The target was a HIT domain-containing protein from Alphaproteobacteria, or possibly one domain of it: MKTFSPKYQPNKNSKFVLDQRLINDTYFITNLSLCSVLLMNDSRYPWIIAVPRRNKIKEIYELKSTDQSLLLREINLLAKTIKSKFKSDKINIGAIGNIVPQLHIHIVGRKENDPAWPAPVWGFGTSLTYEKKNADNIITAFINEL

The starting design was a 66-residue minibinder: MDESDDERRNRRRQRELRRLVRYVKENGLSYEQAIAAARSAGLDPEILGAVYVWLAVNGLTPADDR

Predicted starting complex, target first:
């Protein structure tokens, strides 16, 4: 079955560009009103990264108040989508950024028997990259729900 | 750190997952049967997470949610 797998394209009307290190570690899913939505290339967890498309923002509090509200709504949309699609027991949300300072929000579906449970996934073990076909299937599933 | 060692581990784990996936498809296994097969095969526990993700992507869900 063929799946749709869009490529990241910078917004032509702004100069916002995703940090290359985020691009390297992910697949592009889609753009929402504020965030670019990425799939982390680690098949051990359903793991989404949301990147607000605002220049020179490293922390959530640096966003305008209206953008902070929009960010929370988009985080909630993604979290609900993950929980529904993957039957996750919990959602974990984090803004880390110690290596890539461009603000990006991790949204991770957790199962009680996933490899890191009950610990956070950050820094746990070694990633297991997707085969391209499987990543494409996930991307298509997200696009159909968003 | 040696990225070649990580790449070899990644490929080995992908092969193990691919073999399980083929077995599930060829035998028409349910969600629960697929999990049991993964556990019986002695797969690396980290691969079990990928099994859950694969099952969801392919429309297999726990019996309670069907």
């Amino acid at each position: 079955m063929k799946t749709f797998s869009p490529k990241y394209q910078p917004n032509k009307n702004s100069k916002f560009v995703l940090d290359q290190r985020l691009i390297n570690d992910t697949y592009f899913i889609t753009n929402l009103s504020l965030c670019s939505v990425l799939l982390m290339n680690d098949s051990r967890y359903p793991w989404i990264i949301a990147v607000p498309r605002r220049n020179k923002i490293k922390e959530i509090y640096e966003l305008k108040s209206t953008d902070q509200s929009l960010l929370l709504r988009e985080i909630n949309l993604l979290a609900k989508t993950i929980k529904s699609k993957f039957k996750s027991d919990k959602i974990n949300i984090g803004a880390i950024g110690n290596i890539v300072p461009q603000l990006h929000i991790h949204i991770v579906g957790r199962k009680e028997n996933d490899p890191a449970w009950p610990a956070p996934v950050w820094g746990f073990g070694t990633s297991l990259t997707y085969e391209k076909k499987n990543a494409d299937n996930i991307i298509t599933a997200f696009i159909n729900e968003l | 750190m040696d990225e070649s060692d990580d790449e070899r581990r990644n490929r080995r784990r992908q092969r193990e997952l691919r073999r399980l996936v083929r077995y599930v498809k060829e035998n028409g296994l349910s969600y629960e049967q697929a999990i049991a097969a993964a556990r019986s095969a002695g797969l690396d526990p980290e691969i079990l997470g990928a099994v859950y993700v694969w099952l969801a992507v392919n429309g297999l869900t726990p019996a309670d949610d069907r």

Two binder helices formed the interface. Helix 1 ran along the target loop from Thr126 to Glu131, making mostly polar contacts. Helix 3 lay across the target's Ser43 to Tyr45, Lys111, Asn113 and Pro115, and reached a helical patch at Phe86, Asn137 and Ile138. All structures and binding changes were computed predictions, not measurements. Each trial modified the incumbent, the best design so far, and was compared with it.

Trial 1, Q14E, came out behind in the prediction. Gln14 on helix 1 had hydrogen-bonded to the backbone and side chain of the target's Thr129 and rested against Glu131. The variant could not be placed reliably, but glutamate lacks the amide's donor group and might have repelled Glu131.

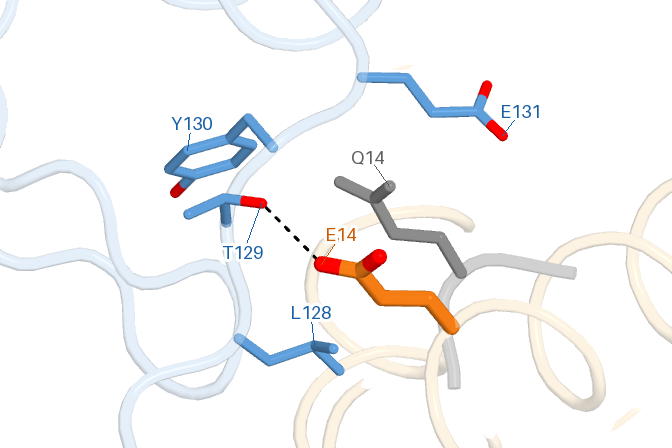
Q14E is shown with the old side chain in gray, the new one in orange, and target residues Leu128 to Glu131 in blue. The close-ups each come from a single predicted structure, whose polar contacts are dashed; the text goes by what most predictions agree on, which may be fewer bonds.

In trial 2, A50M left predicted affinity about the same and was not kept. Ala50 on helix 3 had touched the target's Ser43, whereas methionine reached Arg44 and Pro115. The binder shifted, and its Asn10 traded hydrogen bonds with Thr129 for others to the Thr126 and Ser127 backbone, so gains and losses may have cancelled.

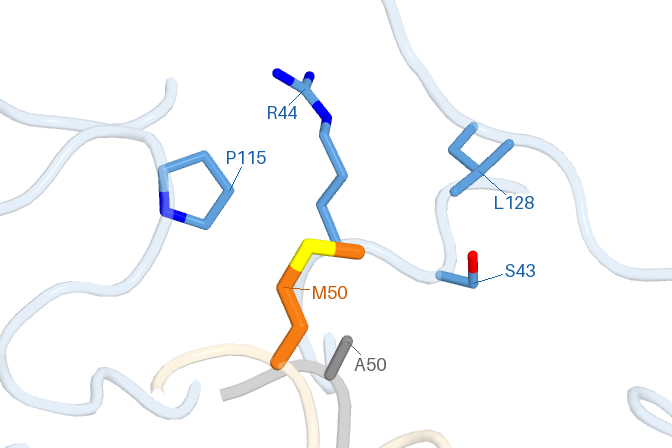
A50M is shown near target Ser43, Arg44 and Pro115, with the old binder laid onto the new pose.

A50Q, in trial 3, was expected to reduce affinity. No dependable pose emerged. Since methionine had been tolerated, polarity seemed a likelier cause than size alone.

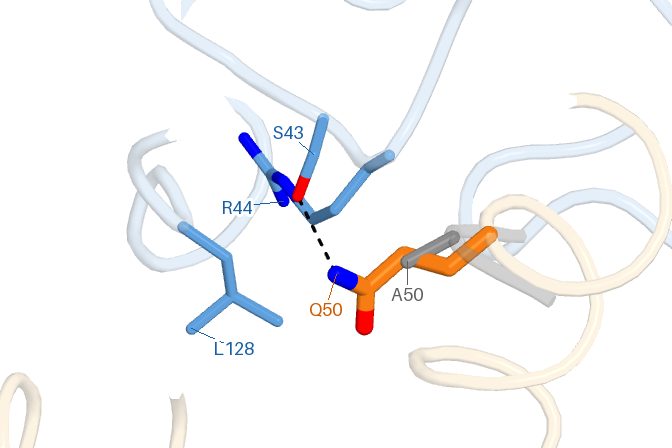
A50Q is shown beside target Ser43, Arg44 and Leu128.

Trial 4 introduced G49V, which fell behind in the prediction. Gly49 on helix 3 had grazed the target's Ser43, Arg44 and Pro115. A branched side chain may have crowded this close approach, although the variant's placement was uncertain.

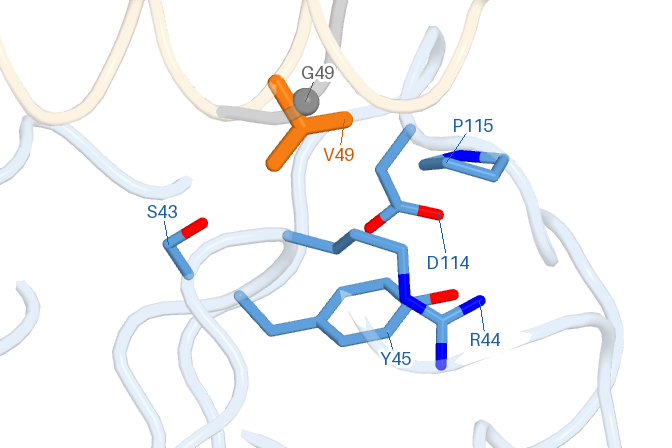
G49V is shown with target Ser43 to Tyr45, Asp114 and Pro115.

Trial 5 paired A50K with D65E and was expected to reduce affinity. Ala50 had rested on the target's Ser43, while Asp65, in a binder loop, had only brushed Lys87. The loss fitted a dislike of polar groups at position 50, but there was no reliable structure and neither substitution was isolated.

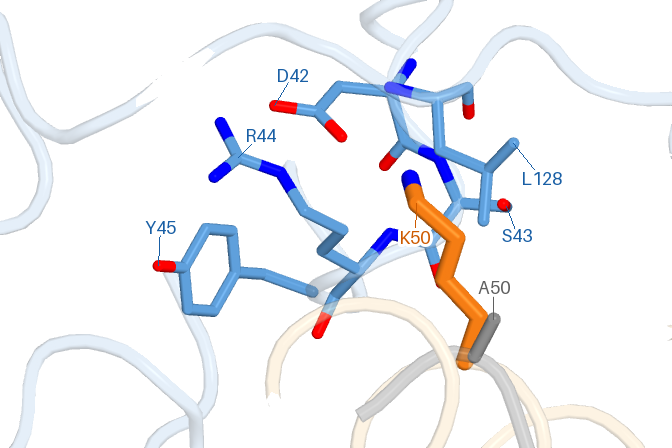
A50K is shown near target Asp42 to Tyr45, with the variant laid onto the earlier design's pose.

R13E and R18K together came out behind in the prediction for trial 6. On helix 1, Arg13 had hydrogen-bonded to the target backbone at Thr126 and Ser127, and Arg18 had formed a salt bridge with Glu131. Glutamate could have relieved repulsion from the target's nearby Arg44 but could not donate those hydrogen bonds. The new contacts remained unresolved.

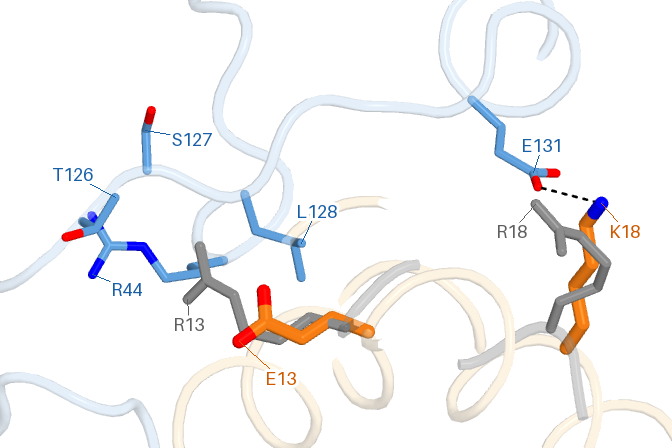
R13E and R18K are shown with target Arg44, Thr126 to Leu128, and Glu131.

Trial 7 combined D6R, Y31K and E46Q, and predicted affinity fell. Asp6 on helix 1 and Tyr31 on helix 2 had scarcely met the target, while Glu46 on helix 3 had formed a salt bridge with its Arg44. All three substitutions made the binder more positive, perhaps unfavorably near the target's Arg44 and Lys111, but no trustworthy pose was available to support this.

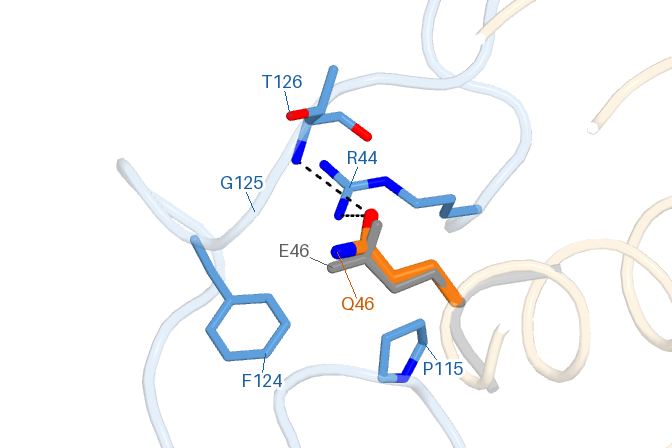
E46Q is shown beside target Arg44, Pro115 and Phe124 to Thr126.

In trial 8, V21Q with E46A was expected to enhance affinity greatly, and this design became the incumbent. Val21 on helix 1 had made no steady contact, and glutamine just reached the target's Asn134. Ala46 gave up the salt bridge but still lay against Arg44, and the binder's neighboring Pro45 settled onto Pro115. A smaller residue may have let helix 3 seat better, though the credit could not be divided between the substitutions.

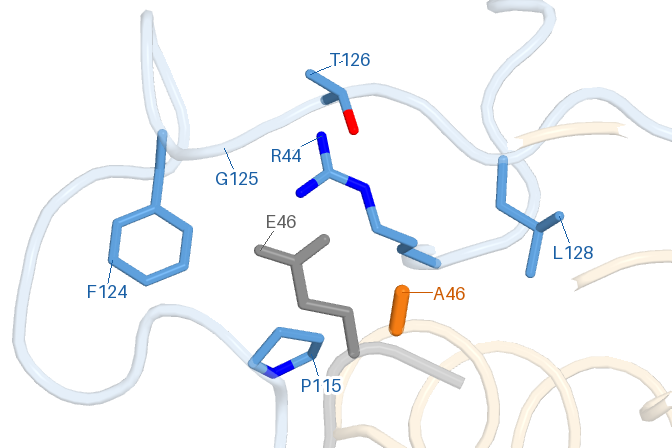
E46A is shown with target Arg44, Pro115, Phe124 to Thr126, and Leu128.

Trial 9 added D6H, Y23A and V57A and came out ahead in the prediction, so all three were carried forward. His6 packed against the target's Thr126, which aspartate had only grazed, while position 23 on helix 1 made no steady contact before or after. Ala57 on helix 3 kept valine's contact with Ile138 but lost those with Phe86 and Asn137, and the binder's Gln21 gained a hydrogen bond to Asn134. The new helix 1 contacts may have outweighed the lost packing.

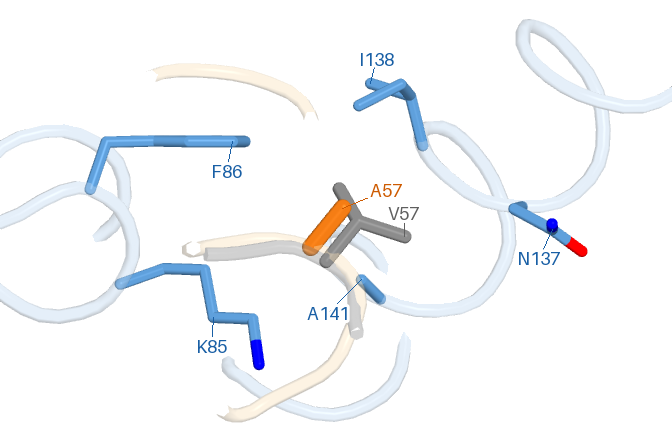
V57A is shown among target Lys85, Phe86, Asn137, Ile138 and Ala141.

N10H and A56R, in trial 10, came out far behind in the prediction. His10 on helix 1 touched the target's Leu128 and kept a hydrogen bond to the Thr129 side chain, but lost asparagine's bond to the backbone. The binder's Arg13 also lost its bond to Thr126. Arg56 on helix 3 added contacts with Lys85 and Lys87, though it brought positive charge to two lysines. Either the disturbed loop bonds or that charge could have been responsible.

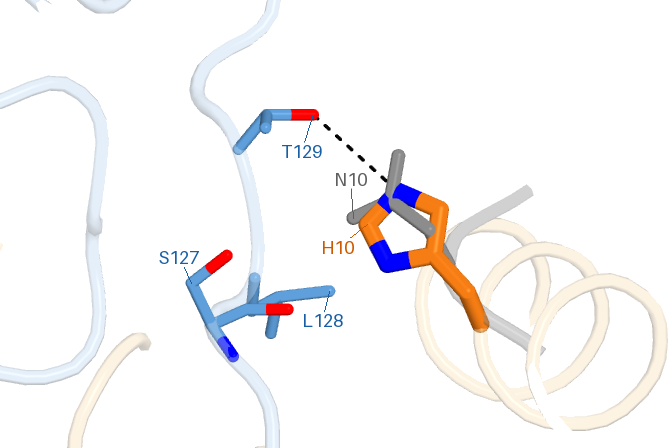
N10H is shown against target Ser127, Leu128 and Thr129.

Trial 11 made Q14N, A46D and W54T, which together were expected to reduce affinity sharply. The shorter Asn14 bonded to the backbone of the target's Thr129 but no longer to its side chain. Asp46 restored a salt bridge with Arg44, and Thr54 on helix 3 packed against Asn134, which tryptophan had only skimmed. These gains apparently did not offset the losses, which included hydrogen bonds from binder Arg13 to Thr126 and from the Ala56 backbone to Lys85.

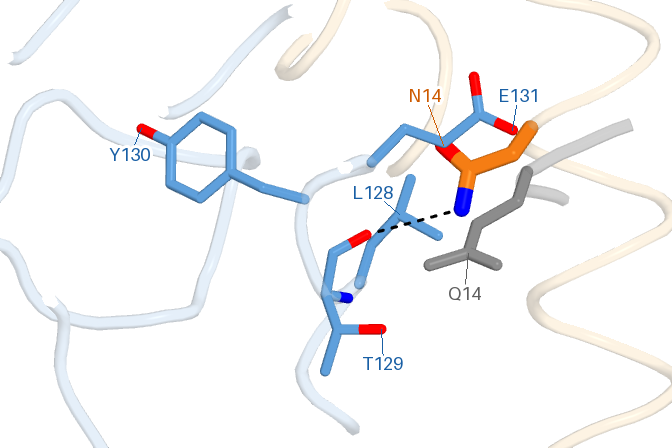
Q14N is shown alongside target Leu128 to Glu131.

With H6A, Q14R and Y52M, trial 12 came out about level in the prediction, and the incumbent stayed. Ala6 lost contact with the target's Thr126, Arg14 kept only the side-chain bond to Thr129, and binder Asn10 moved from Thr129 to the Ser127 backbone. On helix 3, Met52 lost tyrosine's hydrogen bond to Asn113 but extended its packing to Asp114, while Val53 reached Ile138. That packing may have compensated for the looser hold on the loop.

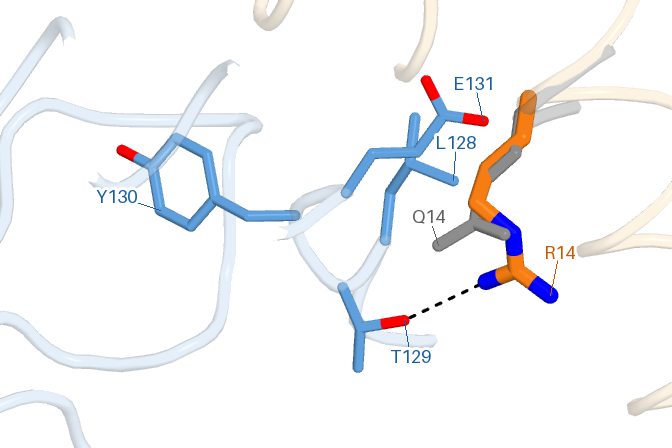
Q14R is shown with target Leu128 to Glu131.

Trial 13 combined Q14R with A57V and landed far behind in the prediction. Val57 regained the target's Phe86 and Asn137, but Arg14 again lacked the backbone bond to Thr129. As in trial 12, binder Asn10 and Arg13 lost their bonds to Thr129 and Thr126. The different outcomes suggested either that valine was harmful here or that the other substitutions in trial 12 had masked a cost of arginine.

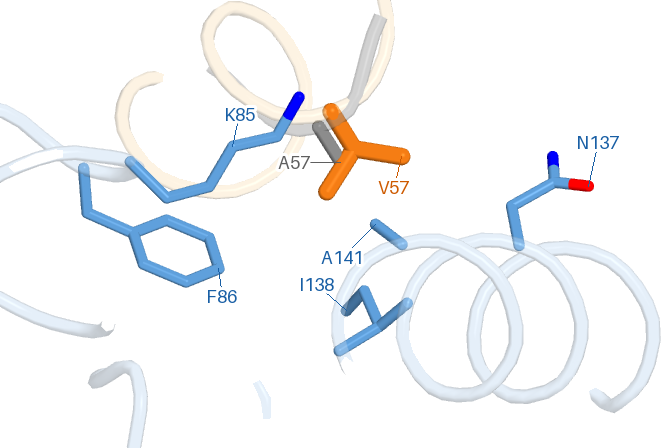
A57V is shown near target Lys85, Phe86, Asn137, Ile138 and Ala141.

Q14A alone, in trial 14, was expected to reduce affinity greatly. Alanine lost glutamine's contacts with the target's Thr129 and Glu131 and merely brushed Leu128. The bonds from binder Asn10 to Thr129 and Arg13 to Thr126 also disappeared, suggesting that Gln14 held its neighbors in register along the loop.

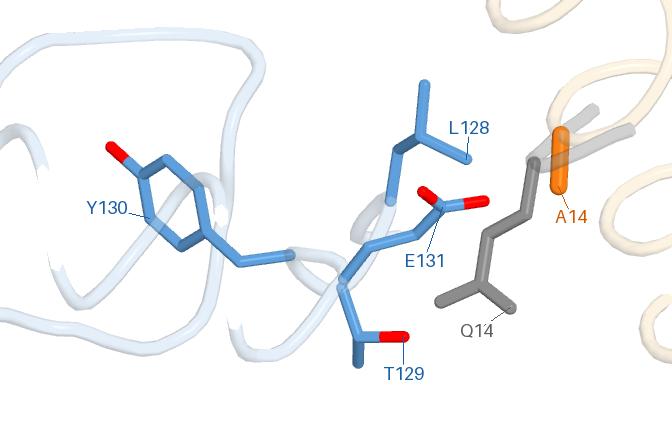
Q14A is shown facing target Leu128 to Glu131.

Trial 15 tested R13E by itself, and it came out behind in the prediction. Glutamate still lay against the target's Leu128 but lost arginine's hydrogen bond to Thr126. Packing alone therefore seemed insufficient here, consistent with trial 6.

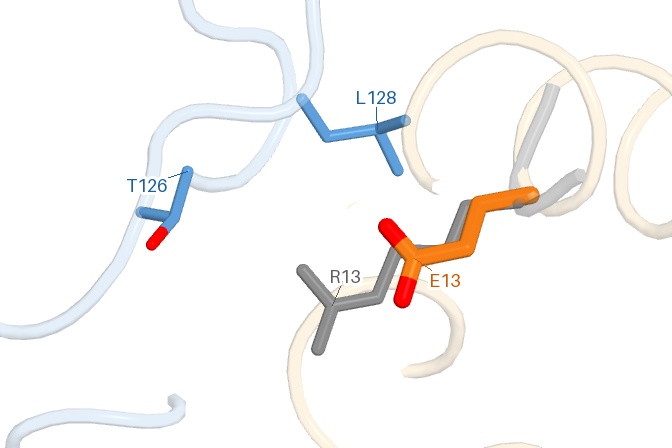
R13E is shown with target Thr126 and Leu128.

In trial 16, A56M was expected to enhance affinity and was kept. Methionine retained alanine's contact with the target's Phe86 and extended to Lys87. The backbone hydrogen bond to Lys85 passed from binder position 56 to Ala57, which left Ile138, and binder Tyr52 moved from Asn113 to bond with the Phe86 and Lys87 backbone. A long, uncharged side chain probably suited the aromatic ring and the lysine's hydrocarbon stem, without the charge that arginine had brought in trial 10.

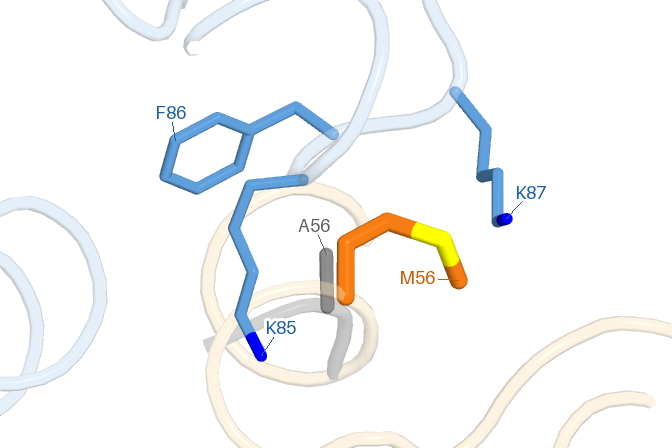
A56M is shown against target Lys85, Phe86 and Lys87.

The best design overall came from trial 16 and carried D6H, V21Q, Y23A, E46A, A56M and V57A. It came out far ahead of the starting design in the prediction, with a confidently modelled interface.

Its sequence was: MDESDHERRNRRRQRELRRLQRAVKENGLSYEQAIAAARSAGLDPAILGAVYVWLMANGLTPADDR

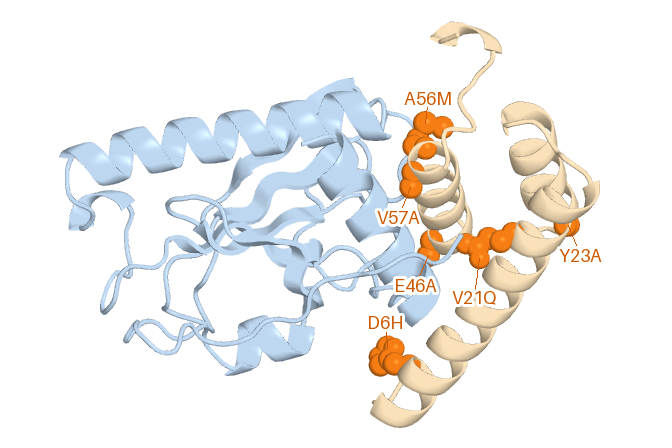
The whole final complex is shown with the target in pale blue, the binder in pale orange, and side chains that differ from the start as orange spheres.

The predictions favored a binder that hydrogen-bonded precisely to the target's Thr126 to Glu131 loop through helix 1. The clearest needs were glutamine at position 14, bonding to both the backbone and side chain of Thr129, and arginine at 13, reaching Thr126. Asn10 on Thr129, Arg18 on Glu131, His6 on Thr126 and Gln21 on Asn134 completed that face, although none was tested alone.

On helix 3, they favored small residues facing the target's Ser43 and Arg44: glycine at 49, alanine at 50 (where methionine was tolerated) and, on evidence from combined substitutions, alanine at 46. Binder Tyr52, Val53 and a long, nonpolar Met56 gathered around the target's Phe86, with alanine retained at 57. The predictions disfavored shortening Gln14, glutamate at 13 or 14, valine at 49 and long polar residues at 50. Added packing or a salt bridge to Arg44 gave no net predicted gain in designs that also lost hydrogen bonds to Thr129.